Side-chain changes in a minibinder against a phospholipid transport protein

The target is the phospholipid transport system transporter-binding protein from Gammaproteobacteria, or possibly one domain of it.

Target sequence: MSERFTLEHRSDTQARVCGRIDVDNAARALAAGEPLSVARGRLEIDLKDLQSADSVTLAVLLAWSARARRSGGELVYRDVSPRLRSIAHLSDAEGLLGIESRDN

Starting binder, 93 residues: NEDDEEMDEEGREVLLLIVAAIFFEDGQEELAVEAVVLYNRGRKNGDKKTMRRILKALRKIRRKIKKGEPLEEEYEALRKLLEEIEEEIEEQQ

Predicted structure:
């Protein structure tokens, strides 16, 4: 039910992550983000249906962002859960996720 | 600092992510994700030895980052450590 991870491309500029990223699927999740790094420009990724919020999950999201920036693009995460926001804030990584410091 | 091993679990998670963020800037994102994954697998399995080995390596890297020292040797040492840990896990299966 919530054991699966999916990455859905909704348009050239929008994607969505569903399910859970965990120790068992992190390598697959990292590889699944490879297409995100070929798009130039800004790609928005909706996290509304991402059910995991631990350090493994954040590490994968940060890795996707780093690859995209290295290729000349940028990933911007939307609907980031309060738990992920908290961990990103404590880790000084909010900018890498494209999160504004205020929760508008 | 020797007292870093006494940090609570939240502080350990933050250390992992701070160091991982720096790895991402150096193009070492696969190494960073693997370190975070194996640390958390150790925590899930109660494998305190694995957790301690990874934390020790990451603390050393953080200290070198603060001093502005090169990290190439430490990346290689961490890579070898993670390979050893993976082999140990496979031998238990």
């Amino acid at each position: 039910m919530s054991e699966r991870f999916t990455l859905e491309h909704r348009s050239d500029t929008q994607a969505r992550v569903c399910g859970r990223i965990d120790v068992d699927n992190a390598a697959r999740a990292l590889a699944a983000g490879e297409p995100l790094s070929v798009a130039r420009g800004r790609l928005e990724i909706d996290l509304k249906d991402l059910q995991s919020a631990d350090s493994v999950t954040l590490a994968v999201l940060l890795a996707w962002s780093a690859r995209a920036r290295r290729s000349g693009g940028e990933l911007v995460y939307r609907d980031v859960s309060p738990r992920l926001r908290s961990i990103a804030h404590l880790s000084d990584a909010e900018g890498l996720l494209g999160i504004e410091s205020r929760d508008n | 600092n020797e007292d870093d091993e006494e940090m609570d679990e939240e502080g350990r998670e933050v250390l992992l992510l701070i160091v991982a963020a720096i790895f991402f800037e150096d193009g070492q994102e696969e190494l960073a994700v693997e370190a975070v994954v194996l640390y958390n697998r150790g925590r899930k399995n109660g494998d305190k030895k694995t957790m301690r080995r990874i934390l020790k390596a990451l603390r050393k890297i953080r200290r070198k980052i603060k001093k502005g020292e090169p990290l190439e040797e430490e990346y290689e040492a961490l890579r070898k450590l993670l390979e050893e840990i993976e082999e140990e896990i496979e031998e238990q299966q």

The site is mostly helical. Target residues S55, V56, L58, A59, L62 and A63 form a largely nonpolar middle. Around it lie V23, A26 and L30 on one flank, the stretch from R83 to L96 on another, and the positively charged R67 and R70. The binder meets this surface with its first two helices.

All structures and binding outcomes here are computed predictions, with no measurements behind them. Each variant is made from, and compared with, the best design so far, called the template.

What does V33->R do? V33, on the binder's second helix, rests against target L30 and A59.

Prediction: The variant is a far poorer predicted binder, and V33 stays. No reliable bound arrangement emerges. A long, charged side chain probably cannot be accommodated on this nonpolar patch.

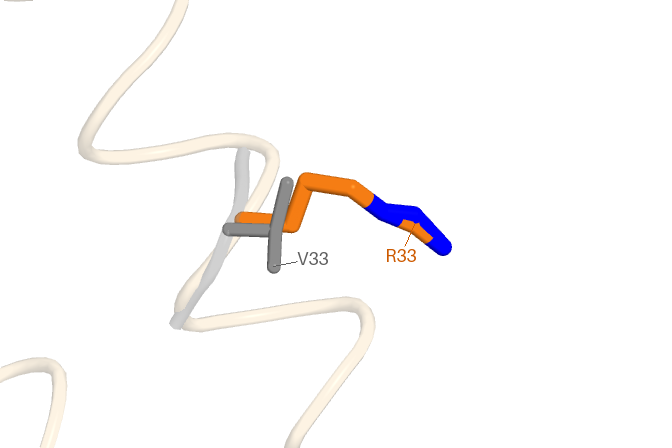
V33->R, with the old binder laid onto the new pose, the old side chain gray and the new one orange; target residues, blue in close-ups, are too distant to be drawn here. Throughout, dashed lines are the polar contacts of just the one model drawn; only those that persist from model to model count as bonds in the text.

How does L17->M fare? L17, on the binder's first helix, touches target S55 and L58.

Prediction: Modelled binding is about the same, so the template stands. Methionine also reaches target A59 and I87, but its greater flexibility may offset the added contact.

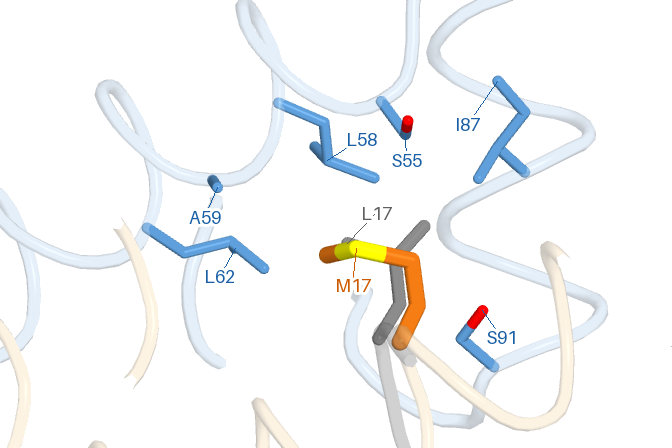
L17->M among target S55, L58, A59, L62, I87 and S91.

What follows from A21->R? This first-helix alanine only grazes target L96.

Prediction: The variant is predicted to bind better and becomes the template. Arginine brushes target S91, D92, A93 and L96. Such light contacts explain little, though a positive charge near the acidic D92 may help.

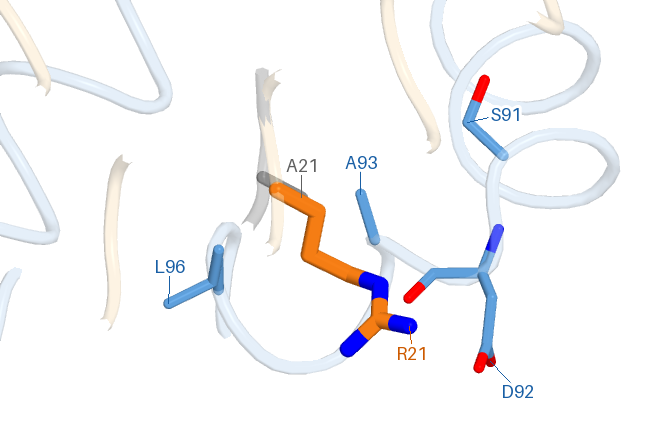
A21->R beside target S91, D92, A93 and L96.

What is the effect of I18->H? On the first helix, I18 lies against target S91.

Prediction: The two designs are level by the score, and I18 is retained. Histidine makes only glancing contact with target S91 and D92, which suggests that close packing here matters little.

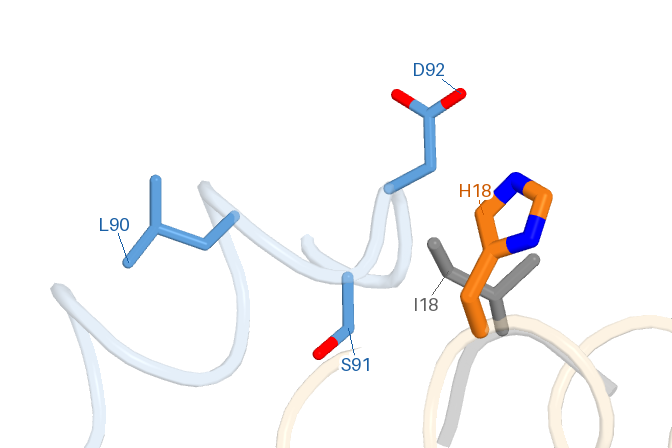
I18->H near target L90, S91 and D92.

What happens when L17->Y is paired with K44->E? In this template, binder L17 touches target S55, while K44 on the second helix just reaches target V23.

Prediction: Expected binding hardly moves, and neither change is kept. Tyrosine skims target S91, glutamate skims V23, and binder R41 gains a salt bridge to target D24. The changes could each be neutral, or they could cancel.

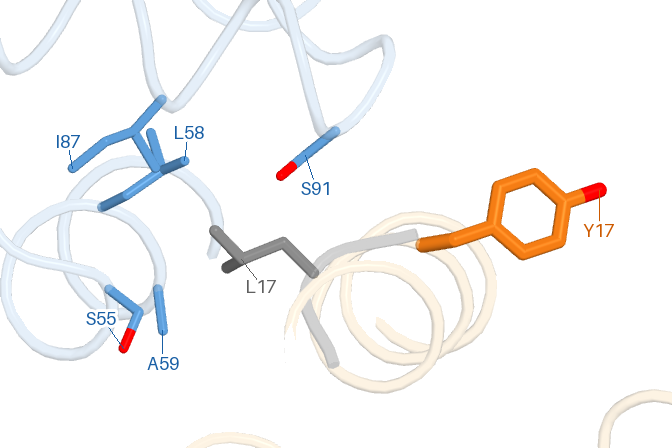
L17->Y with target S55, L58, A59, I87 and S91.

How does V33->Y compare with the template? The binder's valine sits on target L30 and A59.

Prediction: This variant is predicted to bind worse and is set aside. Tyrosine lies against target A26 and L30 and hydrogen-bonds to the backbone of A26 and A27. However, binder E29 loses target A63, binder E30 loses its salt bridge to target R67, and binder V37 loses target V23. Although binder R21 gains contact with target D92, the ring seems too bulky to let the second helix settle.

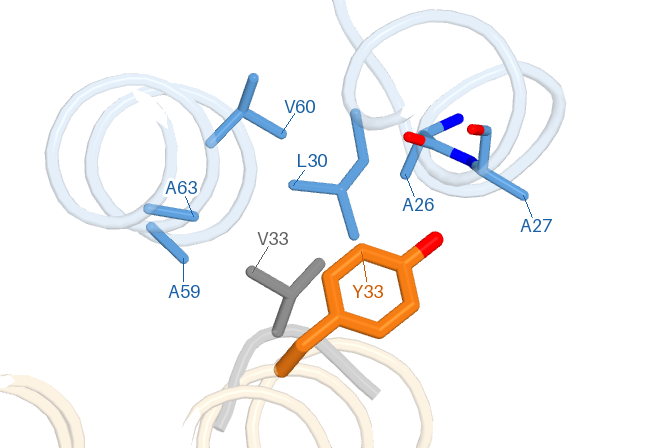
V33->Y among target A26, A27, L30, A59, V60 and A63.

What does V37->L do? One turn further along the second helix, V37 meets target V23.

Prediction: The variant is inferior by the score, so V37 remains. Leucine contacts target A26 and V56 in place of V23, and binder L17 picks up target L58. Both side chains are nonpolar, so the likely issue is leucine's extra length or different branching.

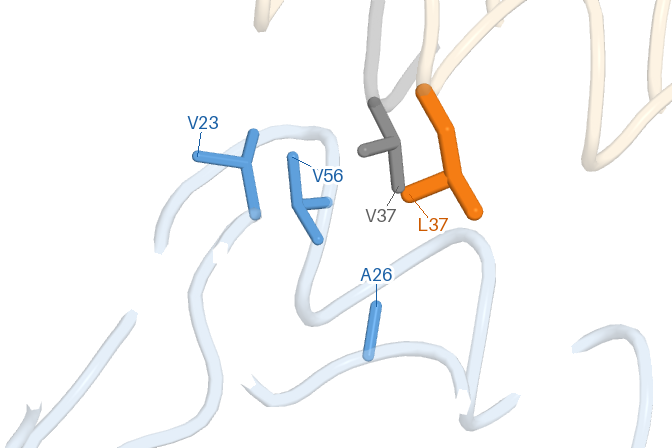
V37->L beside target V23, A26 and V56.

What comes of E30->M? E30, on the second helix, forms a salt bridge with target R67.

Prediction: The result is a poorer predicted binder, and E30 stays. Methionine leans on target L30 and binder F24 gains target L96, but the salt bridge is gone. The charge pair appears to be worth more than the added nonpolar contact.

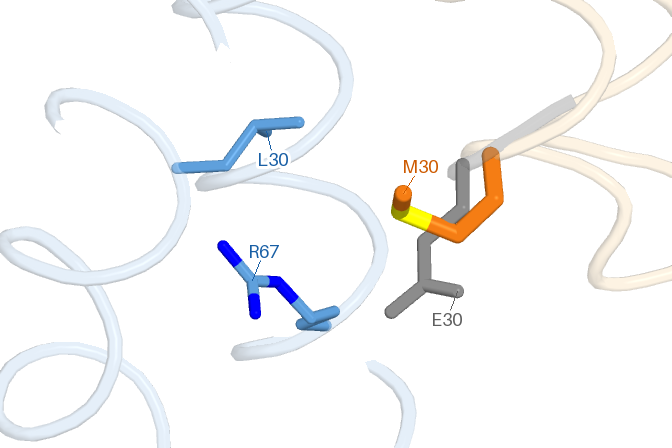
E30->M with target L30 and R67.

How does V36->T fare? This second-helix valine covers target S55, V56 and A59.

Prediction: The variant is predicted to bind about equally well, and the template keeps V36. Threonine touches the same residues. It has nearly the shape of valine, with a hydroxyl replacing a methyl, which probably explains why it is tolerated.

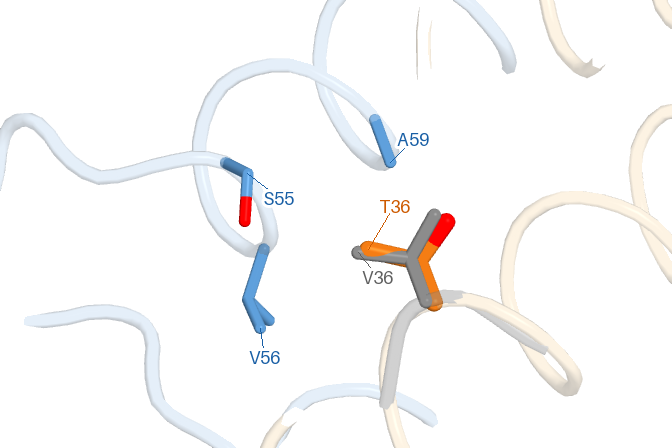
V36->T against target S55, V56 and A59.

What do F24->M and N40->E do together? F24, on the first helix, contacts target A59, L62 and A63, and its backbone hydrogen-bonds to target R70. N40, on the second, hydrogen-bonds to target S55 and touches V56.

Prediction: The pair is superior by the score, and both changes enter the template. Methionine preserves the phenylalanine's contacts. Glutamate touches target V23 and V56, but gives up the hydrogen bond and sits near the like-charged target D54. Binder R21 also settles against target D92. Flexible methionine may fit the target helix more easily than a rigid ring, though this variant alone cannot divide the credit.

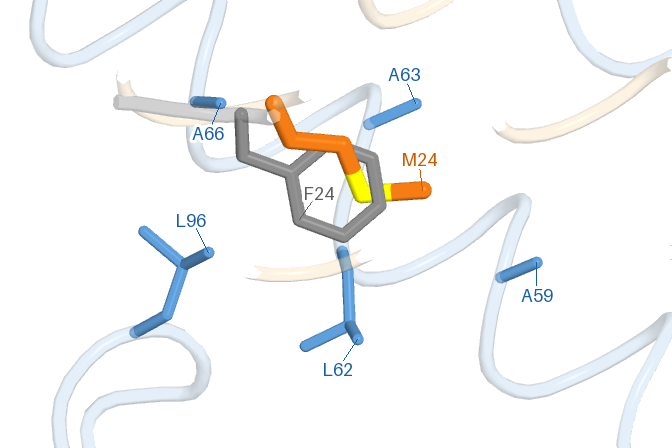
F24->M among target A59, L62, A63, A66 and L96.

What follows from R21->K with E29->M? Binder R21 now lies on target D92 and A93 and hydrogen-bonds to the backbone of S91 and D92. E29, on the second helix, touches target A63 and R67 and forms salt bridges with R67 and R70.

Prediction: Together they make a poorer predicted binder, and neither is adopted. Lysine contacts target D92, A93 and L96 without the hydrogen bonds, and methionine contacts target A66, R67 and R70 without the salt bridges. The backbone hydrogen bond to R70 passes from binder M24 to binder E25. Either set of lost side-chain interactions could account for the decline.

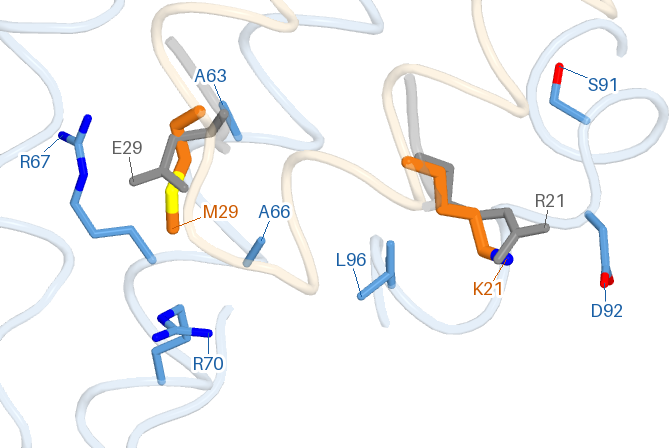
E29->M and R21->K with target A63, A66, R67, R70, S91, D92 and L96.

What is the effect of L17->I? In the current template, the binder's leucine rests only on target S55.

Prediction: With isoleucine the design is predicted to bind better, and it becomes the template. I17 meets target S55, L58, I87 and S91, and binder V37 gains target V56. Methionine also widened the contacts here, without benefit in an earlier template, so the advantage plausibly lies in isoleucine's compact, less flexible shape.

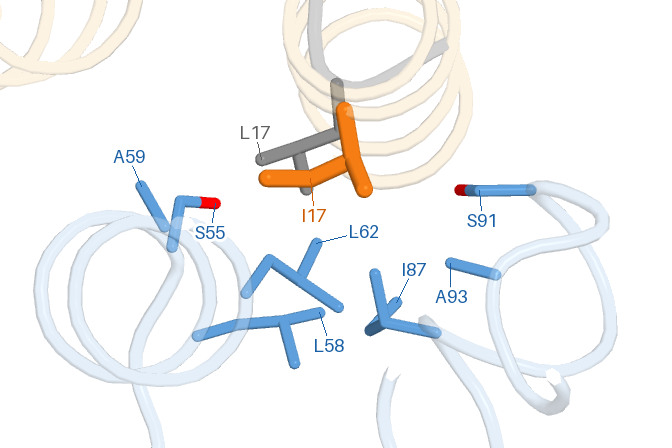
L17->I among target S55, L58, A59, L62, I87, S91 and A93.

What does M24->F do on its own? Binder M24 touches target A59, L62 and A63, with a backbone hydrogen bond to target R70.

Prediction: The phenylalanine variant is inferior by the score, and M24 stays. The ring keeps all these interactions and adds target A66, so the contacts do not explain the loss. This comparison does isolate a preference for methionine, suggesting that F24->M contributed to the earlier gain. The separate effect of N40->E remains unknown.

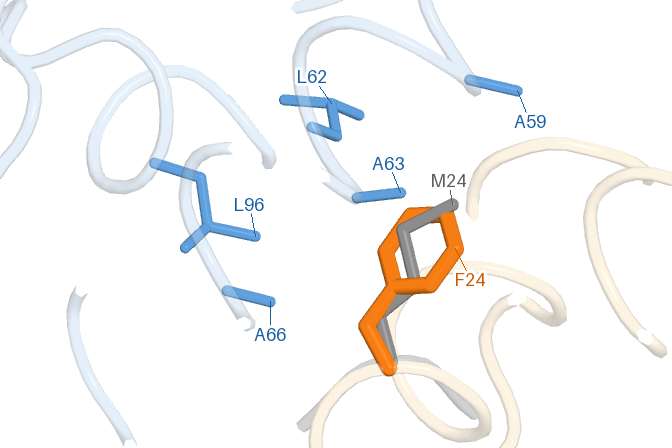
M24->F among target A59, L62, A63, A66 and L96.

How do R21->M and E30->L fare together? Binder R21 hydrogen-bonds to the target backbone at S91 and D92 and lies on D92 and A93. Binder E30 touches target L30 and pairs with target R67.

Prediction: The variant is predicted to bind worse, and both changes are dropped. Methionine finds no lasting contact, leucine only grazes target L30, and the binder shifts. Binder L15 and L16 move onto the target, while binder E13, V14 and I17 lose target R83, L90 and S55, respectively. One or both of the replaced charged residues probably help hold the binder in register.

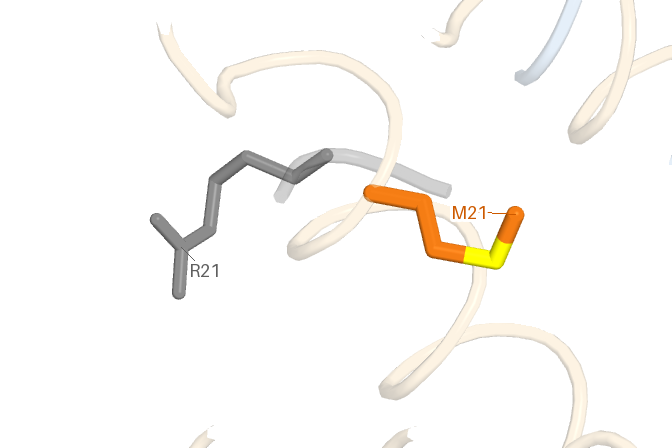
R21->M, with the old binder laid onto the new pose and no target residue near enough to draw.

What comes of G27->Q? G27, in the loop between the binder's first two helices, scarcely reaches target R70.

Prediction: Computed binding is essentially unchanged, and G27 remains. Glutamine does lie against R70, but this peripheral contact seems to add little.

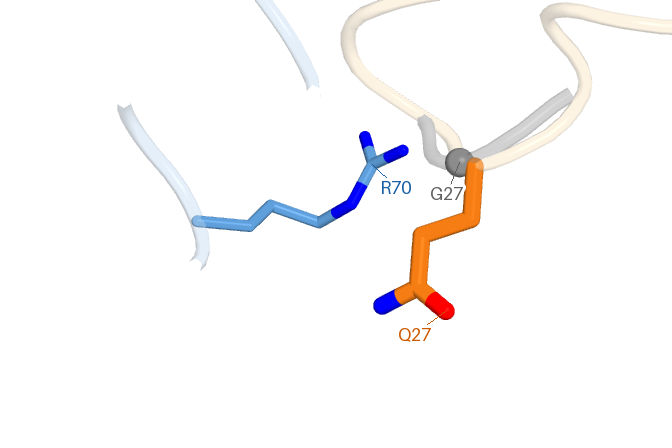
G27->Q beside target R70.

What do L15->F and R62->K do together? Neither L15, on the binder's first helix, nor R62, on its third, is in consistent contact with the target.

Prediction: The variant is a comparable predicted binder, and the template stands. Binder V14 gains a backbone hydrogen bond to target S91, but neither new side chain engages the target, which probably explains the indifference.

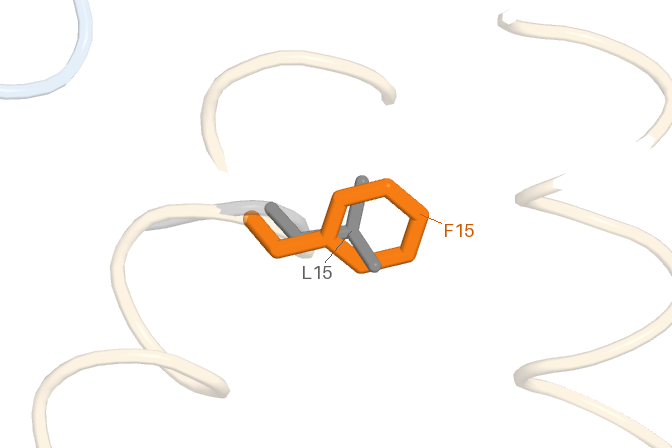
L15->F, with no target residue near enough to draw.

The best design overall carries L17->I, A21->R, F24->M and N40->E. It is predicted to bind far better than the start, and its interface is modelled with confidence.

Final sequence: NEDDEEMDEEGREVLLIIVARIFMEDGQEELAVEAVVLYERGRKNGDKKTMRRILKALRKIRRKIKKGEPLEEEYEALRKLLEEIEEEIEEQQ

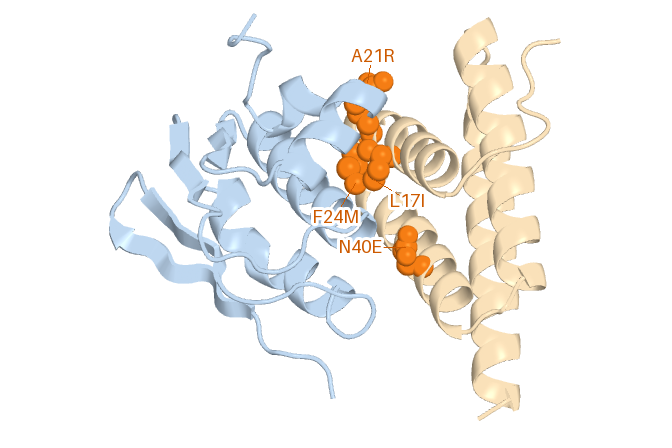
The whole final complex, with the target pale blue, the binder pale orange and the side chains that differ from the start as orange spheres.

For this target, the predictions favor a nonpolar center built from modestly sized side chains. On the binder's first helix, that means isoleucine at 17, spanning target L58 and I87, and methionine in preference to phenylalanine at 24, over target A59, L62 and A63. On the second helix it means valines at 33 and 37, with valine or the similarly shaped threonine at 36.

Around that center, the predictions favor complementary charges: arginine at binder position 21, reaching the target backbone at S91 and D92, and glutamate at 30, paired with target R67. Glutamate at 29, facing target R67 and R70, fits this pattern, although it is never changed alone. The changes tried at binder positions 15, 18, 27, 44 and 62, some only in pairs, make little predicted difference.

The choices to avoid, by these predictions, are arginine at 33 above all, then tyrosine at 33, leucine at 37, and trading the binder's charge pairs for nonpolar contact. Touching more of this target does not by itself make a better predicted binder.